The target was heme oxygenase from Bacillales.

Target sequence: MNTLDIQSMQDIRDRLLEHDIYRELNTPDKVRTFMKHHVFAVWDFMSLLKRLQNLLTDVSVPWMPGKPTQYARFINEIVLGEESDEDGNGGYISHFDLYLEAMEQVEADSRPVQHFLRALRDGKSVADALSEVGVPDTVSQFVTHTMEIALHGKPHEVAAAFFYGREDIIPDMFTHLVKDIEGQGKAVDRLVYYLHRHIELDGDSHGPLAEQLLNHLCGDDPQKKQEAMETAKRSLESRIKLWQGVVDEVQGKPCCW

Starting minibinder sequence: SEEEARRRHRARLLAKIAVFLLQRGRRREAREVFLSLGDEEEAEEYLRLAEEAMEEYEREHGGQKQKPSVVAAEVADRILERFDAANGR

A model of the two together, with the target as the first chain:
Amino acid sequence: MNTLDIQSMQDIRDRLLEHDIYRELNTPDKVRTFMKHHVFAVWDFMSLLKRLQNLLTDVSVPWMPGKPTQYARFINEIVLGEESDEDGNGGYISHFDLYLEAMEQVEADSRPVQHFLRALRDGKSVADALSEVGVPDTVSQFVTHTMEIALHGKPHEVAAAFFYGREDIIPDMFTHLVKDIEGQGKAVDRLVYYLHRHIELDGDSHGPLAEQLLNHLCGDDPQKKQEAMETAKRSLESRIKLWQGVVDEVQGKPCCW
Amino acid sequence: SEEEARRRHRARLLAKIAVFLLQRGRRREAREVFLSLGDEEEAEEYLRLAEEAMEEYEREHGGQKQKPSVVAAEVADRILERFDAANGR
């Protein structure tokens, strides 16, 4: 049996791909609101990635050999792209920082995520930092879910969340903002560059090797396969709620910040 | 000019994004990306050119697996060149 049953996952993926957010993000201001929520998901992604790097490579001193080299290479290549990609100007940038540059260029509000990071640097827990910023419940549940897996998840659960629990439909959501900004003769180059780098890295780096890795982490253990499936499903459900929180805000329902 | 060069670079990146989406079977989303380059009629032309160029690329490389990024770069260039030629540019 496939470790992740494609049919069981397809219903949740269909709900995500057909979510009302695609119809609702029909003005530049609504897309800017989306970015205000979404940047927290761009941030917490790195914690899943770094946990996988910790699991699949040896970051200890003294260093010890023995990790399967094909999986060590796989995760290190993803880290190289996500943490230190080319910035398009002869330098390097993380995809998170590139997203922040895109937000600034298109006038999306990054102050909540900046406040969140300052609270973390001041030593607050993730929970206290989210509370201090006053993020919507949907952002809080999403980040809390991600951090629980990143900090405490079993290896197969972390891999399932990272590779199968984070289906991201970014370019379609940004088309109205790109078209509007270009129509005003204003710069949108950093957003377009982010979208390009994000989708290229995802396309070049995932697929058969990700499935092979998850199968390796589960082995022949039916309980691990079930746990991986449940983790991926809960992660996709968490993203559907994140999308719904954006729709609720653009529809004028009360939210925090 | 520098402004023309920026527009061409941006158009190339958008075309690559659209090709990446087509490689994943996400045709509707690829069409939306092409709508950032032109109107509905132009977006349909971009989409047709993209699908044609992708089929041609696959035939030319006869079952050899290519990195998605290499395919997208080559197909994007073909899309833009053919669109410009067809529209007198």

All structures and binding outcomes described here were predicted by computation, and none was measured.

The edit F20->L left predicted binding about the same as that of the starting design, which remained the reference, meaning the best design so far and the basis of the next variant. In helix 1 of the binder, F20 had rested against target I199 and E200, and leucine did likewise. Binder K16 gained a salt bridge to target E200, while binder R10 lost its salt bridge to target D189 and binder L21 lost contact with target I199. The aromatic ring appeared dispensable when another hydrophobic side chain covered the same surface.

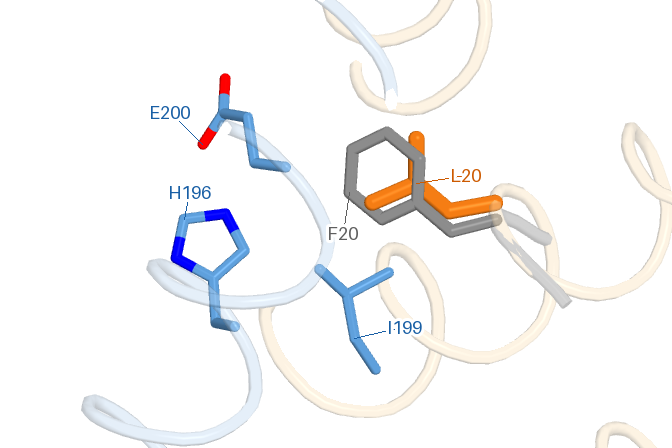
F20->L beside target H196, I199 and E200, with the old side chain in gray, the new one in orange and target residues in blue. Dashes in these pictures mark polar contacts in a single prediction; the text counts only contacts that most of the models share.

With E29->M, predicted binding became much stronger, and this variant became the reference. E29, in binder helix 2, had placed its negative charge close to that of target D172. Methionine instead packed against target Y22, I169 and D172, and binder loop residue R26 came into contact with target L17. The edit probably both relieved a repulsion and supplied a flexible nonpolar side chain to a partly hydrophobic patch, although the two effects were not separated.

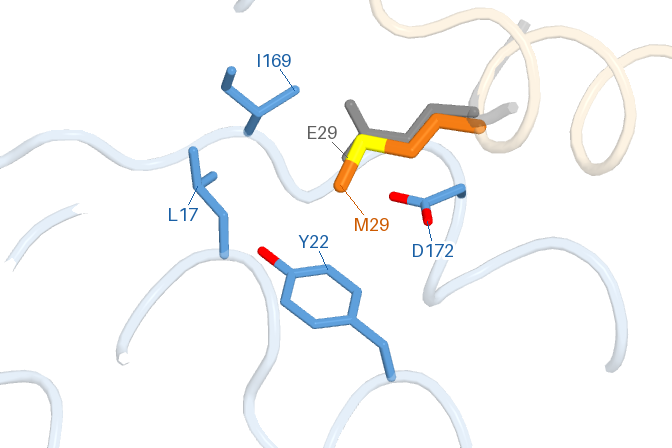
E29->M with target L17, Y22, I169 and D172.

The variant L14->Y was predicted to bind much more weakly than the reference and was set aside. Leucine and tyrosine at this helix 1 position both touched target V192, but binder R10 lost contact with target V188, as did binder L21 with target I199. The larger, more polar ring may have fitted poorly in a space suited to leucine, though the modest contact changes did not account for the size of the loss.

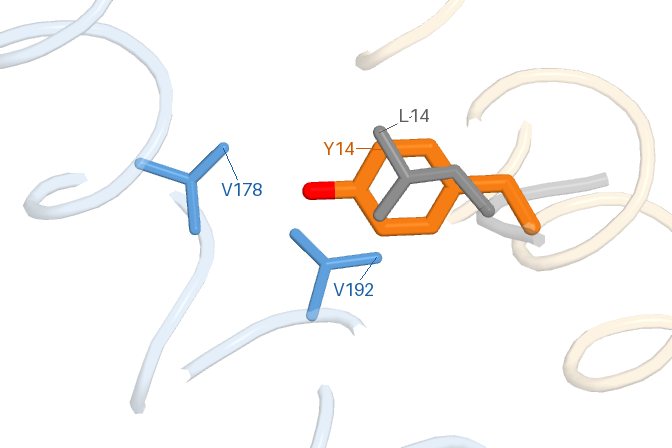
L14->Y with target V178 and V192.

M29->W made no appreciable difference to predicted binding, so the reference kept methionine. Tryptophan preserved the contacts with target Y22 and D172 and exchanged target I169 for L17. Elsewhere, binder R6 reached target D189, and binder R10 no longer touched target V188. This patch seemed to accept large nonpolar side chains of quite different shapes, with no further reward for added bulk.

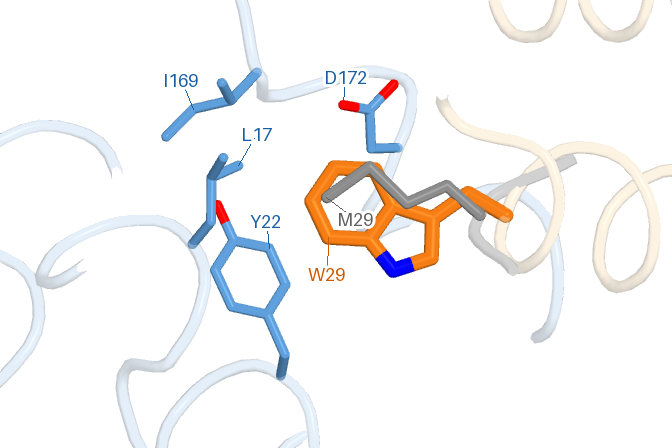
M29->W with target L17, Y22, I169 and D172.

Predicted binding was weaker after K16->H, and the edit was not kept. In binder helix 1, K16 had lain against target H196 and formed a hydrogen bond with it, and histidine retained both interactions. The only loss was between binder L21 and target I199, a contact that had also disappeared without penalty in F20->L. The contacts therefore left the result unexplained, although a long, flexible lysine might meet target H196 more easily than a short side chain with a rigid ring.

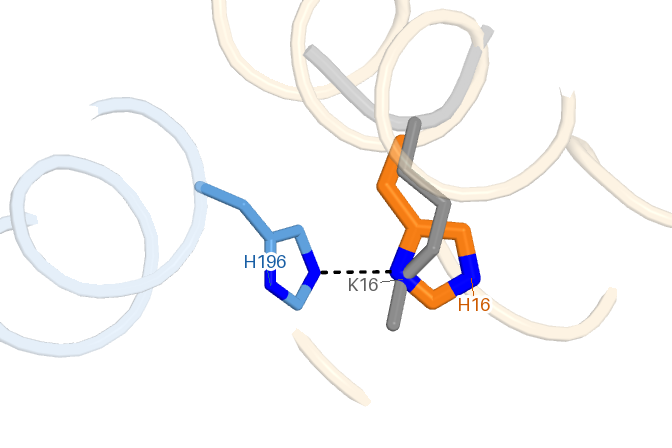
K16->H with target H196.

R10->D gave much stronger predicted binding and joined M29 in the reference. From binder helix 1, arginine had contacted target E182, V188 and V192 and formed salt bridges with target E182 and D189. Aspartate gave up those bridges, sat against target D189 and V192, and brought a like charge near target E182, changes that would ordinarily look unfavorable. However, binder R6 now settled onto target A187 and D189, and binder I17 reached target I199. The shorter side chain may have let the helix seat better, outweighing the local electrostatic cost. Charge pairing at the edited position alone would have suggested the opposite outcome.

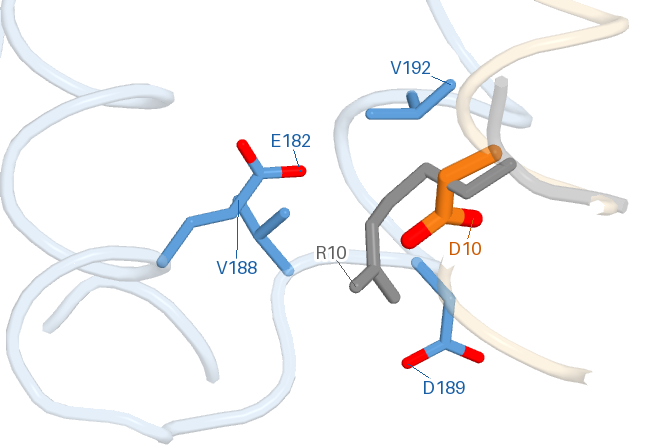
R10->D with target E182, V188, D189 and V192.

The edit L13->F weakened predicted binding sharply and was not carried forward. In the reference, this helix 1 leucine nestled against V192, Y193 and H196, neighbors on one face of a target helix. The variant could not be placed reliably on the target, so its contacts were unknown. Because phenylalanine is also hydrophobic, the likely difficulty was the size and flat shape of its ring.

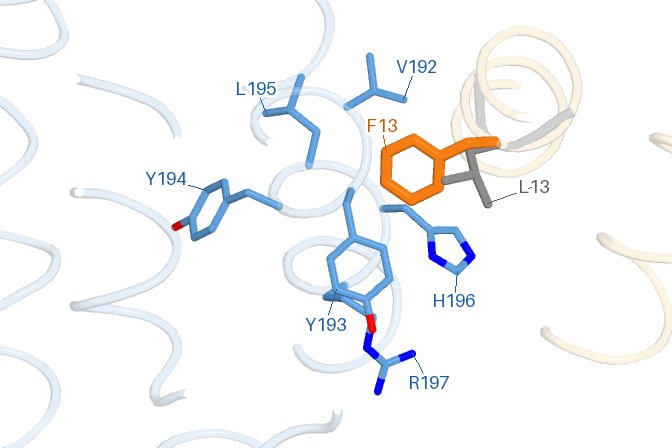
L13->F, with the variant laid onto the earlier design's pose, near target residues including V192, Y193 and H196.

For L13->Y, predicted binding was also much weaker, and leucine stayed. Tyrosine still contacted target V192, Y193 and H196, but binder I17 lost its contact with target I199. Taken with the phenylalanine variant, this suggested that an aromatic ring at binder position 13 disturbed the fit between the helices, with or without a hydroxyl group. Touching the same residues did not imply fitting them equally well.

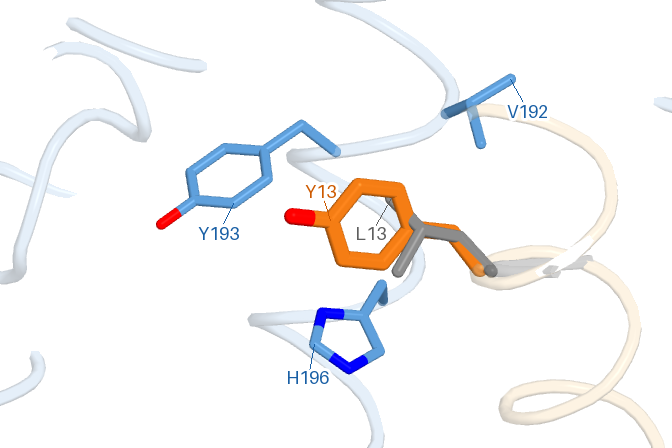
L13->Y with target V192, Y193 and H196.

R6->E led to much weaker predicted binding, leaving the reference unchanged. R6, early in binder helix 1, had lain against target A187 and D189, whereas the glutamate variant yielded no dependable model of the complex. A negative charge here would plausibly be repelled by target D189, particularly with binder D10 only a helical turn away. Loss of the arginine's packing may also have contributed.

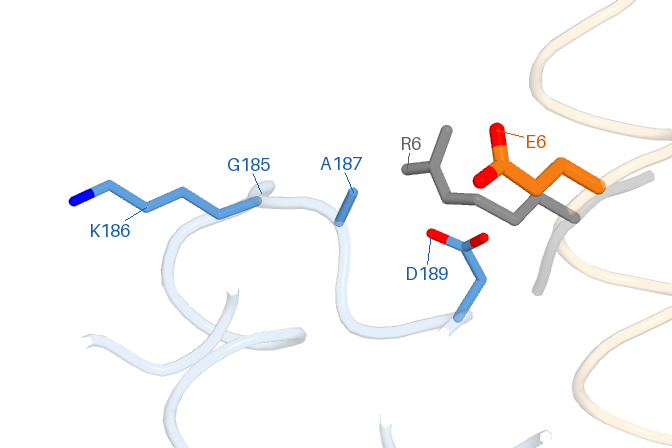
R6->E with target G185, K186, A187 and D189.

The variant E32->K showed much weaker predicted binding and was discarded. In binder helix 2, E32 had rested on target D172 and made a backbone hydrogen bond to target T175. Lysine might have been expected to pair with the aspartate, but the variant's position on the target was too uncertain to assign contacts. The cause thus remained unclear, and a nearby acidic residue was evidently not enough to make a positive charge favorable.

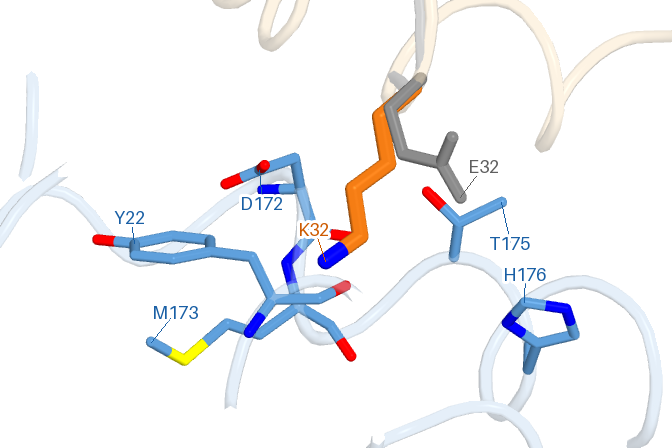
E32->K, with the variant laid onto the earlier design's pose, near target Y22, D172, M173, T175 and H176.

Predicted binding was stronger with E32->N, which entered the reference alongside D10 and M29. Asparagine kept the packing against target D172 and the backbone hydrogen bond to target T175, and it added a hydrogen bond to D172. Unlike a charged glutamate, its short, neutral amide can donate a hydrogen bond to a carboxylate. That bond, perhaps with the removal of a negative charge near the aspartate, was the likely source of the gain.

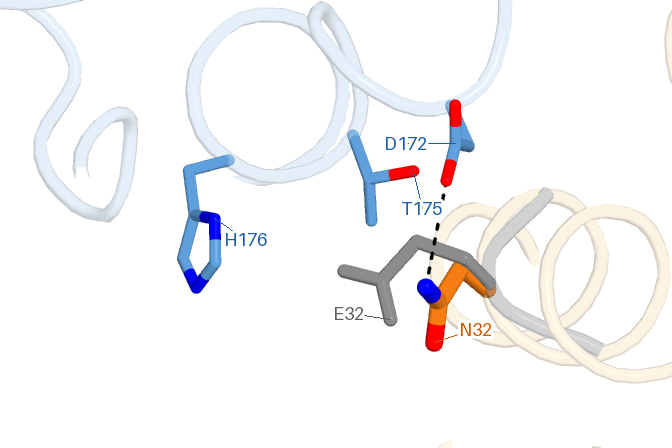
E32->N with target D172, T175 and H176.

After E3->D, predicted binding was essentially unchanged, and the reference retained glutamate. Near the start of binder helix 1, E3 had only grazed target loop residue G185, and the shorter aspartate made no consistent contact with the target. Binder R26 gained a contact with target L17 without evident benefit. An edit that conserved charge at the fringe of the interface apparently had little to disturb.

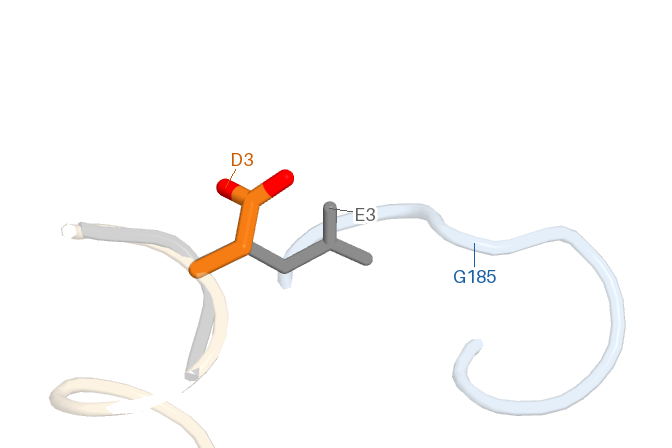
E3->D with target G185.

R24->P weakened predicted binding and was not adopted. Toward the end of binder helix 1, R24 had packed against target I199, donated a hydrogen bond to its backbone and formed a salt bridge with target D202. Proline had no lasting contact with the target, and binder N32 also lost its hydrogen bond to target D172. A new salt bridge from binder R26 to target E167 and a hydrogen bond from binder S69 to target D204 did not make up the difference. The missing arginine interactions probably explained the decline, possibly compounded by the tendency of proline to disrupt helices.

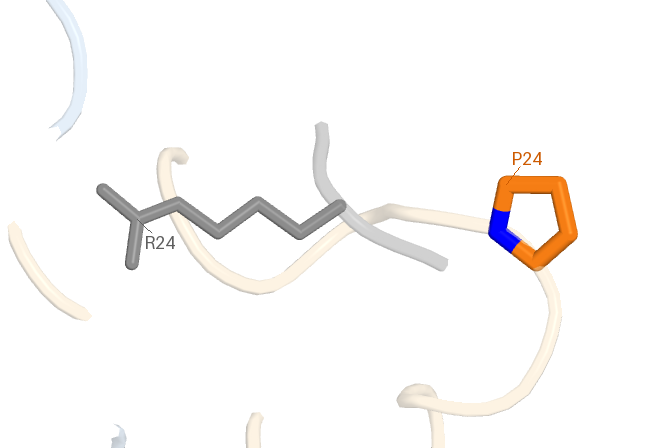
R24->P, with the old binder laid onto the new pose and no target residue close enough to be drawn.

With D10->F, predicted binding was much weaker, so aspartate remained. Phenylalanine removed the like charge near target E182 and spread over target V178, E182, V188 and V192. At the same time, binder R6 lost its contacts with target A187 and D189, and binder M29 lost its contact with target I169. Both bulky residues examined at position 10, arginine and phenylalanine, thus had attractive local contacts yet fared far worse than aspartate. This supported the inference that a small side chain here allowed the rest of the binder, including R6, to settle against the target.

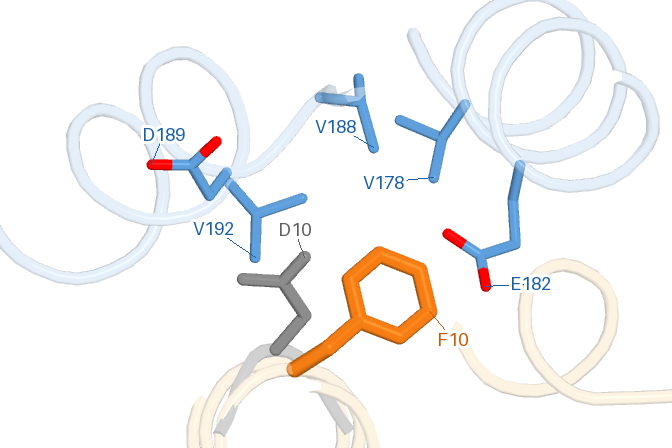
D10->F with target V178, E182, V188, D189 and V192.

The edit N32->R made predicted binding much weaker and was not retained. Asparagine had formed a hydrogen bond with target D172 and a backbone hydrogen bond with target T175, but no trustworthy binding arrangement emerged for arginine. As with lysine, a long, positively charged side chain was poorly tolerated at this helix 2 position. Length and hydrogen bond geometry may have mattered more than charge complementarity.

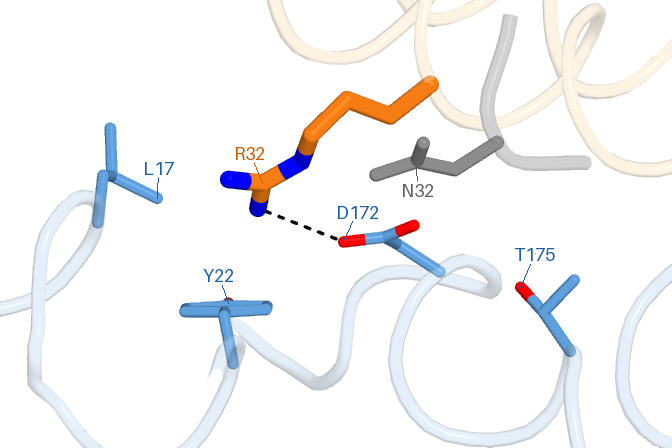
N32->R with target L17, Y22, D172 and T175.

R24->V resulted in much weaker predicted binding, and the reference kept arginine. The complex could not be modelled with confidence, so no new contacts could be described. A short, nonpolar valine could not reproduce the arginine's hydrogen bond to the backbone of target I199 or its salt bridge with target D202. Losing these interactions was a plausible cause for both valine and proline, though it did not explain why the penalty was larger for valine.

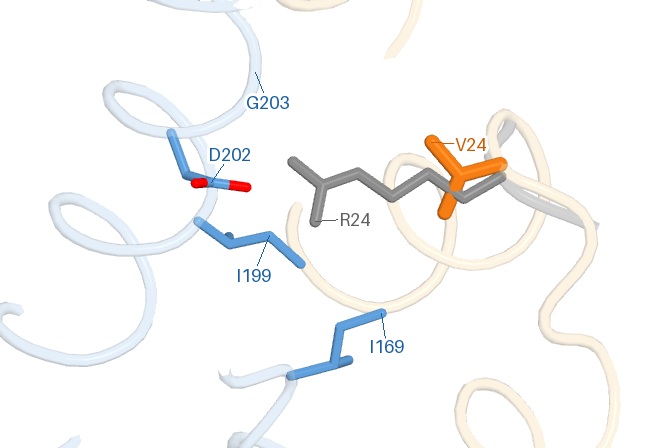
R24->V, with the variant laid onto the earlier design's pose, near target I169, I199, D202 and G203.

The best design overall carried R10->D + E29->M + E32->N. Its predicted binding was much stronger than that of the starting design, and its interface was modelled with confidence.

Final minibinder sequence: SEEEARRRHDARLLAKIAVFLLQRGRRRMARNVFLSLGDEEEAEEYLRLAEEAMEEYEREHGGQKQKPSVVAAEVADRILERFDAANGR

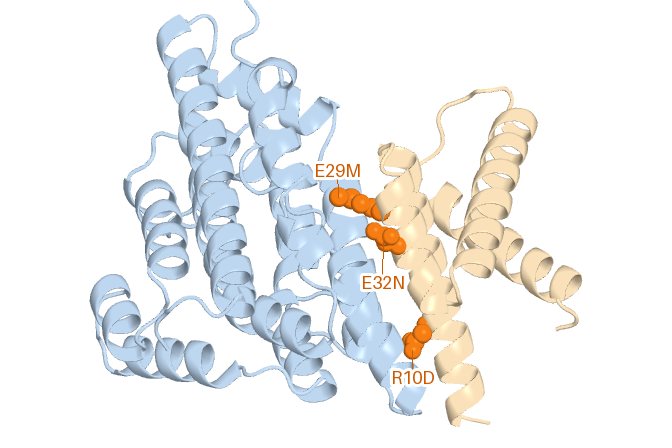
The whole final complex, with the target in pale blue, the binder in pale orange and the side chains that differ from the start as orange spheres.

Overall, the predictions favored a binder whose helix 1 presented a largely nonpolar face to the target helix running through V192 to E200. Binder L13 and L14 met target V192, binder I17 lay against target P171, L195 and H196, and binder F20 and L21 covered target I199, although positions 17 and 21 were never varied. Leucine was preferred at positions 13 and 14, while either leucine or phenylalanine served at 20. Around this core, the favored binder residues were arginine at 6 against target A187 and D189, a short aspartate at 10, lysine at 16 beside target H196, and arginine at 24 to engage target I199 and D202.

On binder helix 2, the predictions favored uncharged residues around target D172: a large nonpolar side chain, methionine or tryptophan, at position 29 to reach target Y22, and asparagine at 32 as a short hydrogen bond donor. They disfavored aromatic rings at binder positions 13 and 14, bulky residues at 10, glutamate at 6 or 29, histidine at 16, proline or valine at 24, and long basic side chains at 32.